# Designing a minibinder for a bacterial helix-hairpin-helix DNA-binding motif class 1 domain-containing protein

Target sequence: MPIHNANIAAVFDKIADLLEIEGANPFRVRAYRNAARTIQVLGPSLTTLLDKGQDLTRIPGIGRDLAAKIKEIIDTGQCGALEELHRRVPTALAALLKIPGLGPKRVRALYKDLGINTVAQLRRAVRDGRIRDLPGFGEKTERHILEALEAHAAGSDEAMC

Starting binder: DENFFEFEEADEDMNEEERIEDDIEFYKFLKKNRDKMLKHFNEEDADLFLALLPAYEILMKKLKEEAAAQ

In silico complex, binder last:
């Protein structure tokens, strides 16, 4: 089955998210995000370009390292760098990204500054008003997160996942 | 691996104007600090960094063309 450009872009976006949560070099984070955006709007299929022997490093934003990762994903369906990040970043912490209003910068701040790494811990912190004092958070942001957490809980019950 | 060349990123809730300004400032930072940053990057980070320059040059050209069309 061919791997689509969107699948590769999604892998790179997830790498960027996890790198940002662990506090990696911000230029690494931006490189993966930019590459994901480039791949998302790329006209030709990366699989087709590789089949034709094209040098992927000619794509702006794609250097030798990212080209090798693209080839790995296409050849194997997997990305070792992503697997390693999943081992380093706790699953419960990464799951906070699913909550509307929480991107990787906010998730990292919650973990680093308040020790929050689960939905239950976050819910308690929001109810206690502890989030609004963090950089990048405020009373309005805290309220939006609380509303999302209440909607998430109701939706989970209905989804019966 | 050091915070020697810190670049302050905008908030996660960037509107489009804030995102455009962030891209412009990042491009200026890349051009100004290219050689210094390359001295401090490991091989992988240097590779990623050098690939960003042509990507941002294309982005800047696109932004300039869009501004001229208004």
């Amino acid at each position: 089955m061919p791997i689509h450009n969107a699948n590769i872009a999604a892998v790179f976006d997830k790498i960027a998210d996890l790198l940002e949560i662990e506090g990696a070099n911000p230029f690494r984070v931006r490189a993966y995000r930019n590459a994901a955006r480039t791949i998302q709007v790329l006209g030709p299929s990366l699989t087709t370009l590789l089949d034709k022997g094209q040098d992927l490093t000619r794509i702006p934003g794609i250097g030798r390292d990212l080209a090798a990762k693209i080839k790995e994903i296409i050849d194997t369906g997997q990305c070792g760098a992503l697997e390693e990040l999943h081992r380093r970043v706790p699953t419960a912490l990464a799951a906070l990204l699913k909550i509307p209003g929480l991107g990787p910068k906010r998730v990292r701040a919650l973990y680093k500054d308040l020790g929050i790494n689960t939905v239950a811990q976050l819910r308690r912190a929001v109810r206690d008003g502890r989030i609004r004092d963090l950089p990048g958070f405020g009373e309005k942001t805290e309220r939006h997160i609380l509303e999302a957490l209440e909607a998430h809980a109701a939706g989970s019950d209905e989804a019966m996942c | 691996d050091e915070n020697f060349f810190e670049f302050e990123e905008a908030d996660e809730d960037m509107n489009e104007e804030e995102r455009i300004e962030d891209d412009i400032e990042f491009y200026k930072f890349l051009k100004k600090n290219r050689d210094k940053m390359l001295k401090h990057f490991n091989e992988e980070d240097a590779d990623l960094f050098l690939a960003l320059l042509p990507a941002y040059e294309i982005l800047m050209k696109k932004l300039k063309e869009e501004a001229a069309a208004q």

All structures and binding effects described here are computed, not measured.

## The target's G61 loop and F27

Step 1 is A10T/A51M. Binder A10 makes a backbone hydrogen bond to target K105, while A51, in the second helix, rests on target G61 and I62 and bonds to G61 backbone to backbone. Against the starting design, the variant loses heavily on predicted affinity. T10 has no stable contact, and M51 reaches target G63 but gives up the G61 bond. Methionine may be too bulky for such a close approach, though A10T could share the blame.

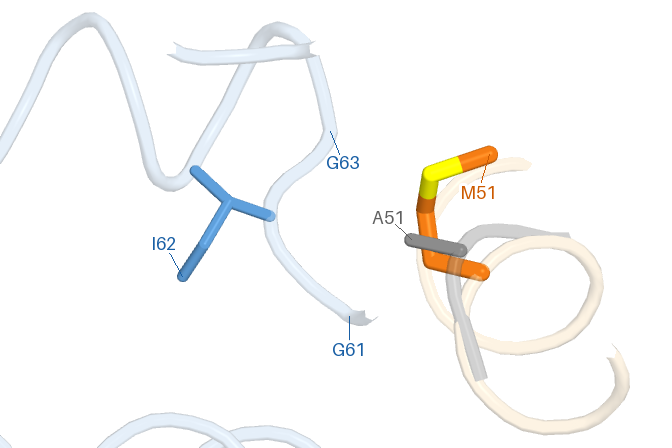
A51M beside target G61, I62 and G63, with the old side chain gray, the new one orange and the target blue. In every panel, a dashed line is a polar contact in that particular model; some don't hold up in repeat predictions, and the text doesn't count them.

Step 2, L30M/L59K, changes a leucine in each binder helix, neither in steady contact with the target. The predicted outcome is an improvement. M30 packs against target F27, K59 hydrogen-bonds to target N34, and binder L52 gains contact with target R30. Either the added nonpolar packing or the new polar bond could be responsible. Both mutations are carried forward.

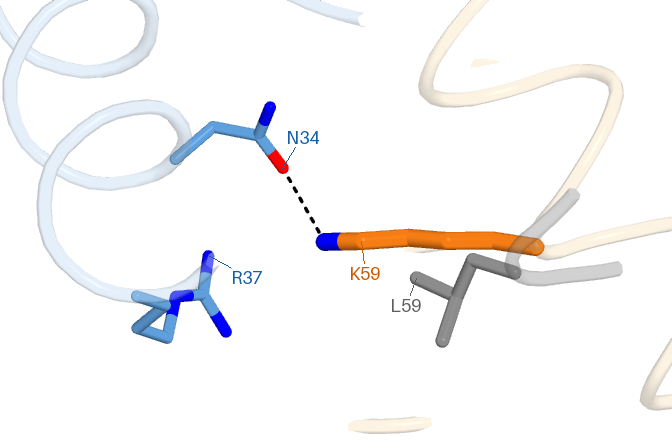
L59K with target N34 and R37.

## The binder's N-terminal loop

Step 3 is F5Y/F7L. Binder F5 lies on target P26 and F27, and F7 grazes target R30. The computed call is no real difference from the best design so far, which stays. Y5 shifts to target N25 and P26 while L7 takes up F27, so the loop may simply be trading equivalent contacts.

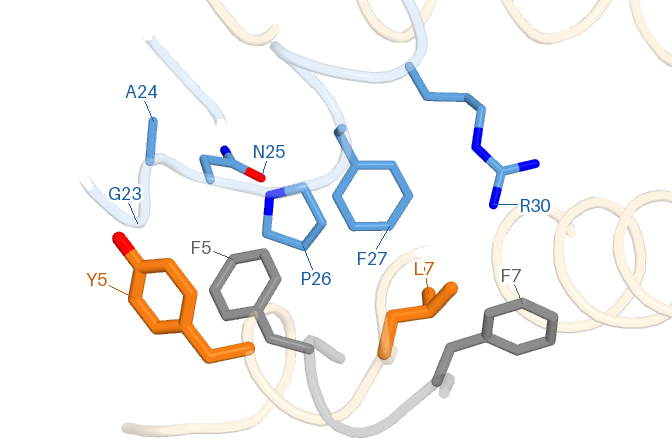
F5Y/F7L with target G23, A24, N25, P26, F27 and R30.

Step 4, A10P/E65R, replaces the alanine bonded to target K105 and a second-helix glutamate with no steady contact. Predicted binding comes out about equal, and neither mutation is kept. P10 only brushes target R30, and R65 finds no partner. Binder E8 gains a salt bridge to K105 while D23 loses one to R30. The A10 bond appears dispensable, which points toward A51M as the problem in step 1.

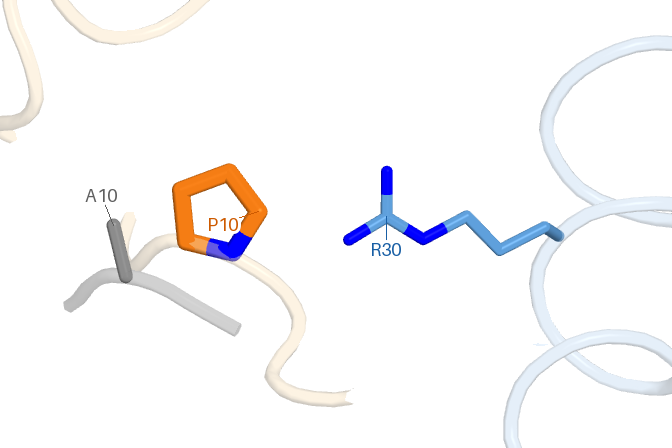
A10P near target R30, with the old binder laid onto the new pose.

Step 5, E8D/E25R, alters a loop glutamate and a first-helix glutamate, neither with a lasting target contact. In terms of modelled binding, it is neither a gain nor a loss, and is set aside. The new residues also lack partners, which probably explains why even a charge reversal goes unnoticed.

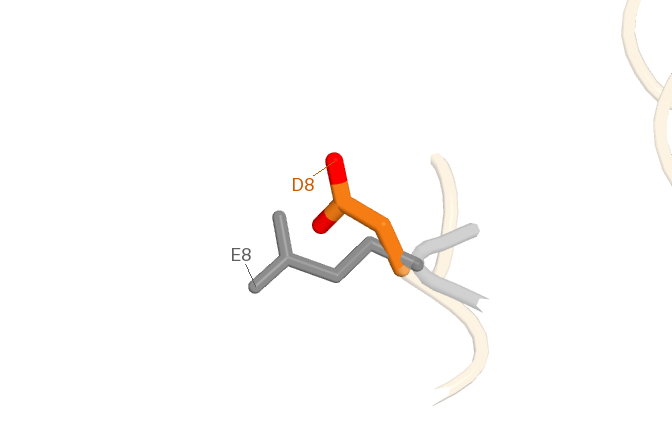
E8D, with no target residue close enough to draw.

## The helices against target F27, R28 and R30

Step 6 is M37F/L52M. Binder M37, in the first helix, touches target F27, and L52, in the second, touches target R30, A31 and N34. For predicted binding the pair is neutral, and it is dropped. F37 loses hold of F27, while M52 exchanges N34 for F27, so the changes may offset each other.

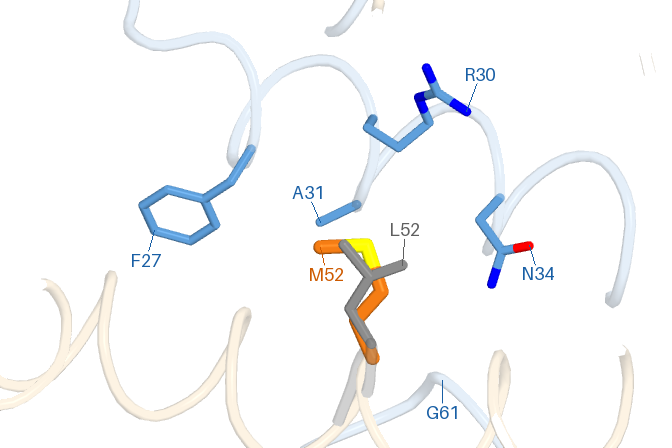
L52M with target F27, R30, A31, N34 and G61.

Step 7, D45F/D47E, changes two second-helix aspartates. Binder D45 forms a salt bridge with target R28. D47 packs against target G63 and R64, bonds to the backbone of R64 and D65, and pairs with the R64 charge. Against the best design so far, the variant loses badly on predicted affinity. F45 reaches target F27 but cannot pair with R28, and E47 keeps the R64 salt bridge without the backbone bonds. Nonpolar contact seemingly fails to repay these polar losses.

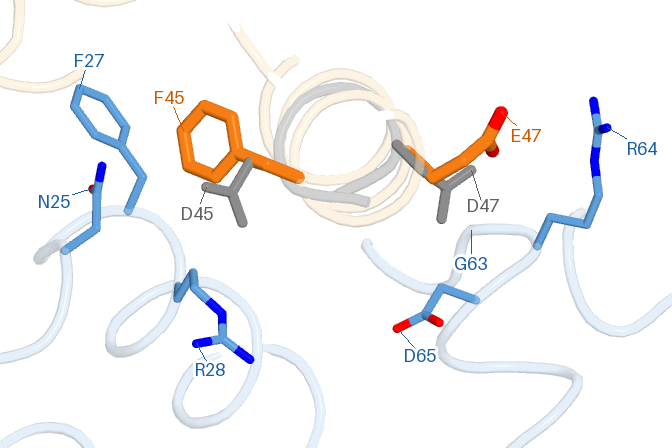
D45F/D47E with target N25, F27, R28, G63, R64 and D65.

Step 8 is E9A/I58V. Binder E9 pairs with target R30 and makes a backbone hydrogen bond to K105, but sits near the like-charged target E20. Binder I58 rests on target P60. The predicted outcome is essentially no change, so neither is kept. V58 still reaches P60, A9 only skims its three neighbors, and binder D23 loses its R30 salt bridge. Relief from repulsion may balance the lost attraction.

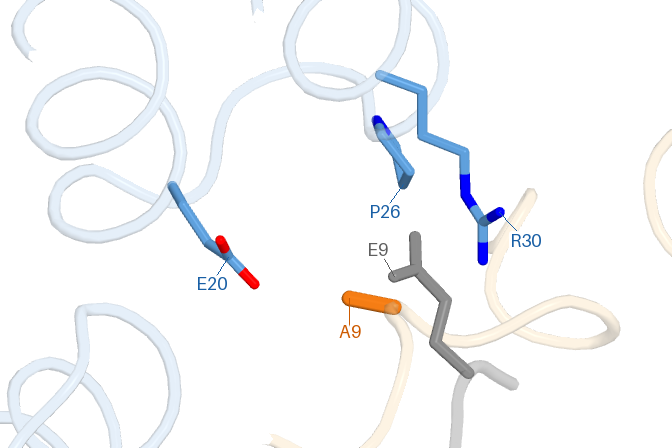
E9A with target E20, P26 and R30.

## The second helix along target G61 to D65

Step 9, D23E/A51L, changes a first-helix partner of target R30 and the alanine against target G61 and I62. The computed call is much worse. E23 preserves the salt bridge, but L51 touches only target G63 and loses the G61 bond. Binder D47 also loses G63 and its bond to the R64 backbone. As in step 1, a large residue at 51 probably holds the helix away from the target loop.

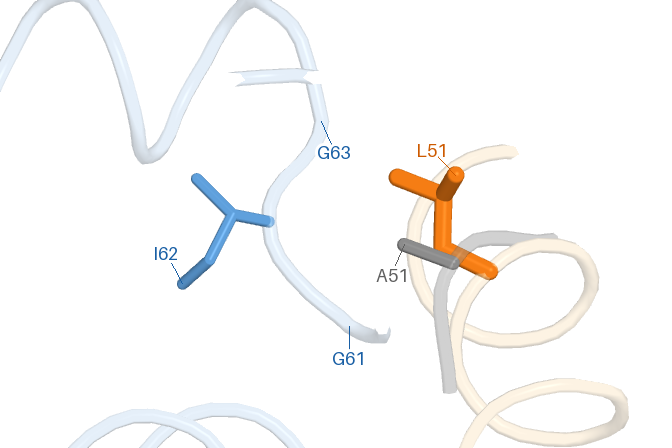
A51L with target G61, I62 and G63.

Step 10 is E44Q/F49M. Binder E44 forms a salt bridge with target R28 and lies against the like-charged D65, while F49 packs against target F27. Predicted binding comes out far weaker than for the best design so far. Q44 still touches D65 but has no charge for R28, and M49 contacts F27 and A31. The pose shifts, costing binder D47 its bond to the target R64 backbone and D13 its salt bridge to target R106. As in step 7, losing an R28 partner is a plausible cause, although the missing aromatic ring may matter too.

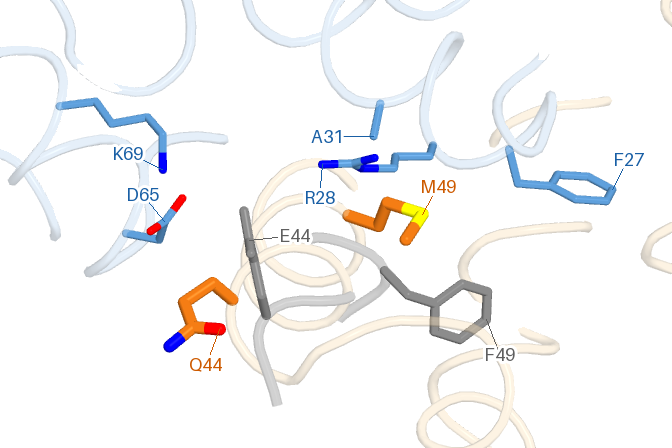
E44Q/F49M with target F27, R28, A31, D65 and K69.

## Around target F27

Step 11, M37I/F41L, changes two binder residues touching target F27, one in the first helix and one in the loop after it. In terms of predicted binding, it is an improvement, and both mutations are carried forward. I37 and L41 still touch F27. Binder F7 and E8 gain contacts with target R30, while D23 loses its salt bridge there. Branched aliphatic side chains may fit the ring better, but the contacts alone do not explain the gain.

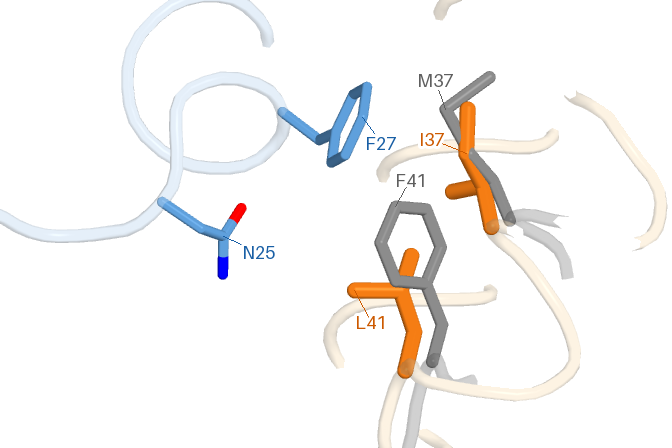
M37I/F41L with target N25 and F27.

Step 12 is F5L/E25R. Binder F5 lies on target F27, and E25 has no steady partner. For modelled binding the pair is neutral, and it is not kept. Neither new residue holds a contact, and binder F7 and E8 let go of target R30. These loop contacts seem to contribute little.

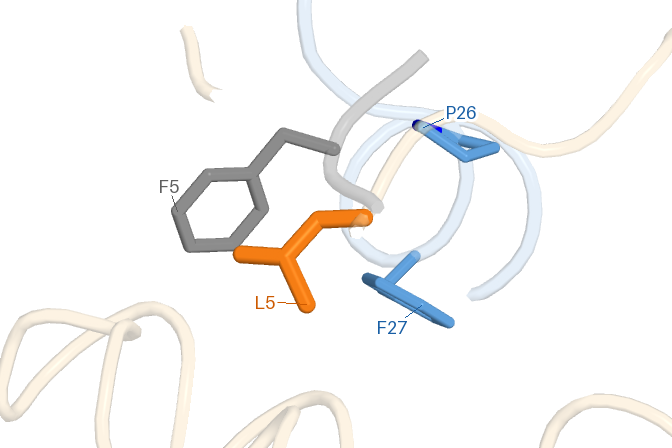
F5L with target P26 and F27.

## The loop and the edges of the interface

Step 13, E6T/D35K, replaces acids in the binder's loop and first helix that make no stable target contact. The variant ties with the best design so far on predicted affinity and is dropped. T6 and K35 also stay free of the target, the likely reason nothing changes.

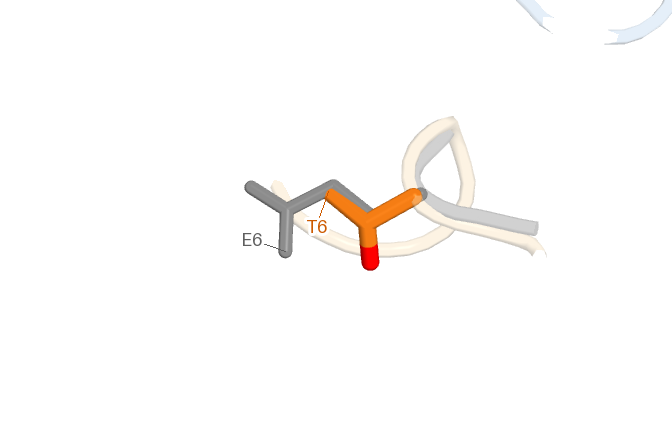
E6T, with no target residue near enough to show.

Step 14 is F5Y/D13T. Binder F5 touches target F27, while D13 pairs with target R106 and hydrogen-bonds to T141. The predicted outcome is no appreciable change, and neither is kept. Y5 retains F27, T13 only grazes R106, and binder E12 loses its R106 salt bridge too. Such exposed ion pairs may be worth little in water.

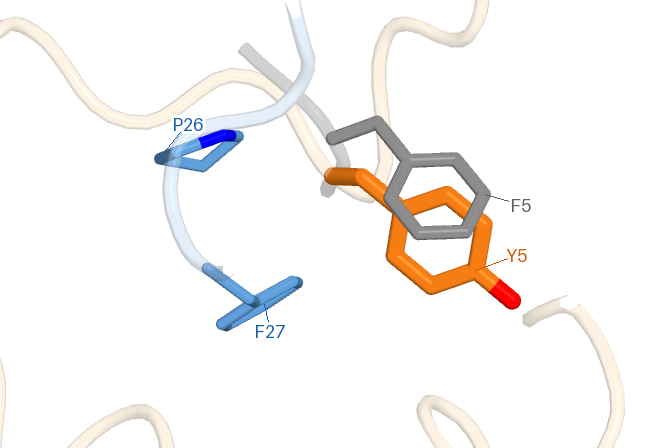
F5Y with target P26 and F27.

Step 15 is D47E/K59F. Binder D47 touches target G63 and R64 and bonds to the backbone of R64 and D65, while K59 by now only brushes target N34. The computed call is no difference, so both are set aside. F59 has no steady contact, and E47 keeps G63 and the R64 backbone bond. Glutamate can apparently serve here, which casts suspicion on D45F in step 7, though the designs differ elsewhere.

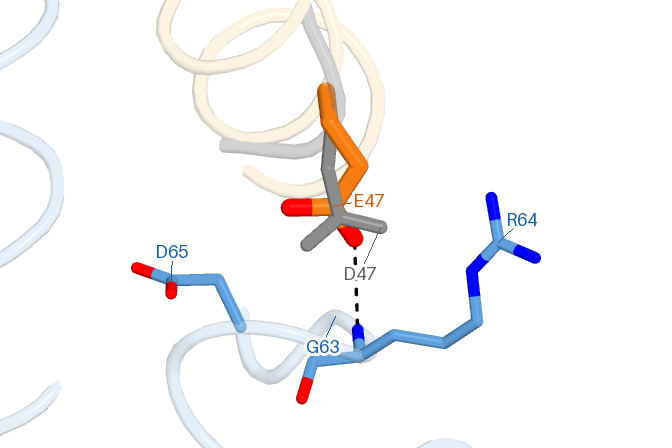
D47E with target G63, R64 and D65.

Step 16, E9G/A55L, changes the loop glutamate among target E20, R30 and K105 and a second-helix alanine on target P60. Predicted binding comes out about equal, and the pair is not adopted. G9 keeps only the backbone bond to K105. L55 adds target N34 and G61, and binder Y56 bonds to R30 and N34. Position 55 seems to have room that 51 lacks.

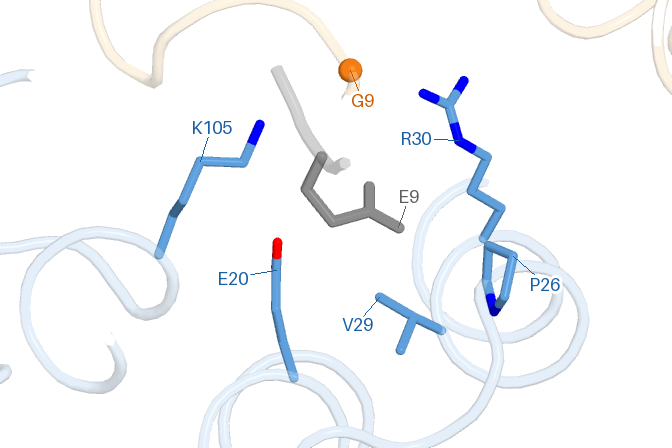
E9G with target E20, P26, V29, R30 and K105.

Step 17 is E12D/F26M. Binder E12 bonds to the target G103 backbone and pairs with R106, while F26, in the first helix, covers target P26, F27 and R30. In terms of predicted binding, this is neither a gain nor a loss, and it is dropped. D12 bonds to the backbone of target G103, K105 and R106 but lacks the salt bridge and nears the acidic E20. M26 keeps F27 and R30. Each substitute plausibly preserves enough of the original chemistry.

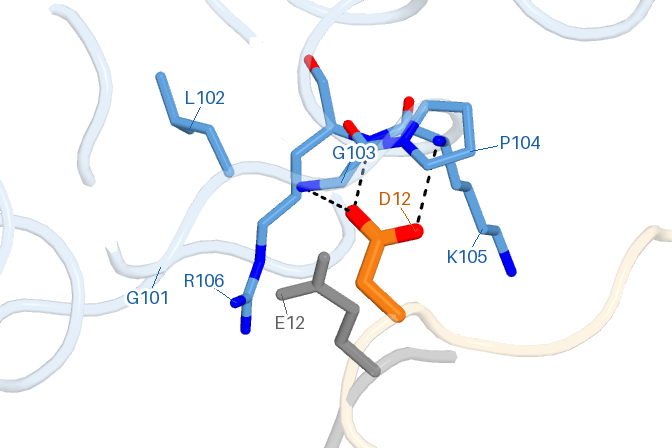
E12D with target G101, L102, G103, P104, K105 and R106.

Step 18 is E9A/D11G. Binder E9 contacts target E20, R30 and K105, and D11 just brushes target K105 and G136. For predicted binding the pair is neutral, and it is not kept. A9 skims R30 and K105, G11 has no stable contact, and binder E12 loses its R106 salt bridge. The loop's charge pairs again look expendable.

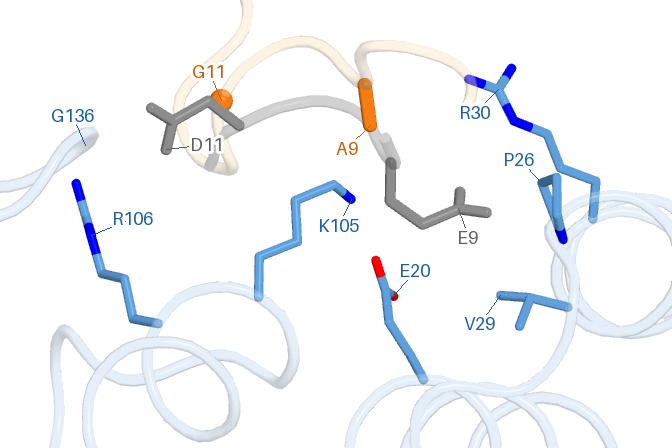
E9A/D11G with target E20, P26, V29, R30, K105, R106 and G136.

## What this target wants

The best design overall comes from step 11 and carries L30M/M37I/F41L/L59K. It has a confidently modelled interface and is predicted to bind far better than the start.

Final binder: DENFFEFEEADEDMNEEERIEDDIEFYKFMKKNRDKILKHLNEEDADLFLALLPAYEIKMKKLKEEAAAQ

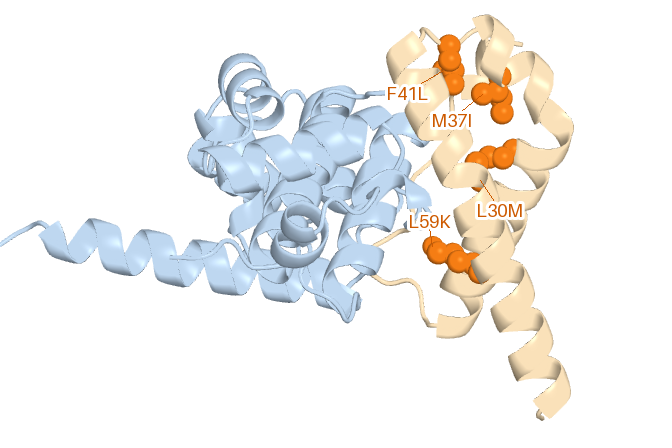
The whole final complex, with the target pale blue, the binder pale orange and side chains that differ from the start as orange spheres.

The predictions favor a nonpolar pocket for target F27, built from binder F26, F29, M30, I37, L41 and F49. Both improvements alter this pocket, though no mutation was tested alone. Binder L48 and L52 extend the packing over target A31, and A55 and I58 cover target P60, with some freedom in size.

They also favor acids at binder 44 and 45 for target R28, an acid at 47 for the target backbone at R64, and a small residue at 51 against target G61. Every large predicted loss involves either enlarging A51 or removing a charge that faces R28, so those are the changes to avoid. The N-terminal loop is much more forgiving, and its individual salt bridges appear to be a lower priority than the fit of the two helices.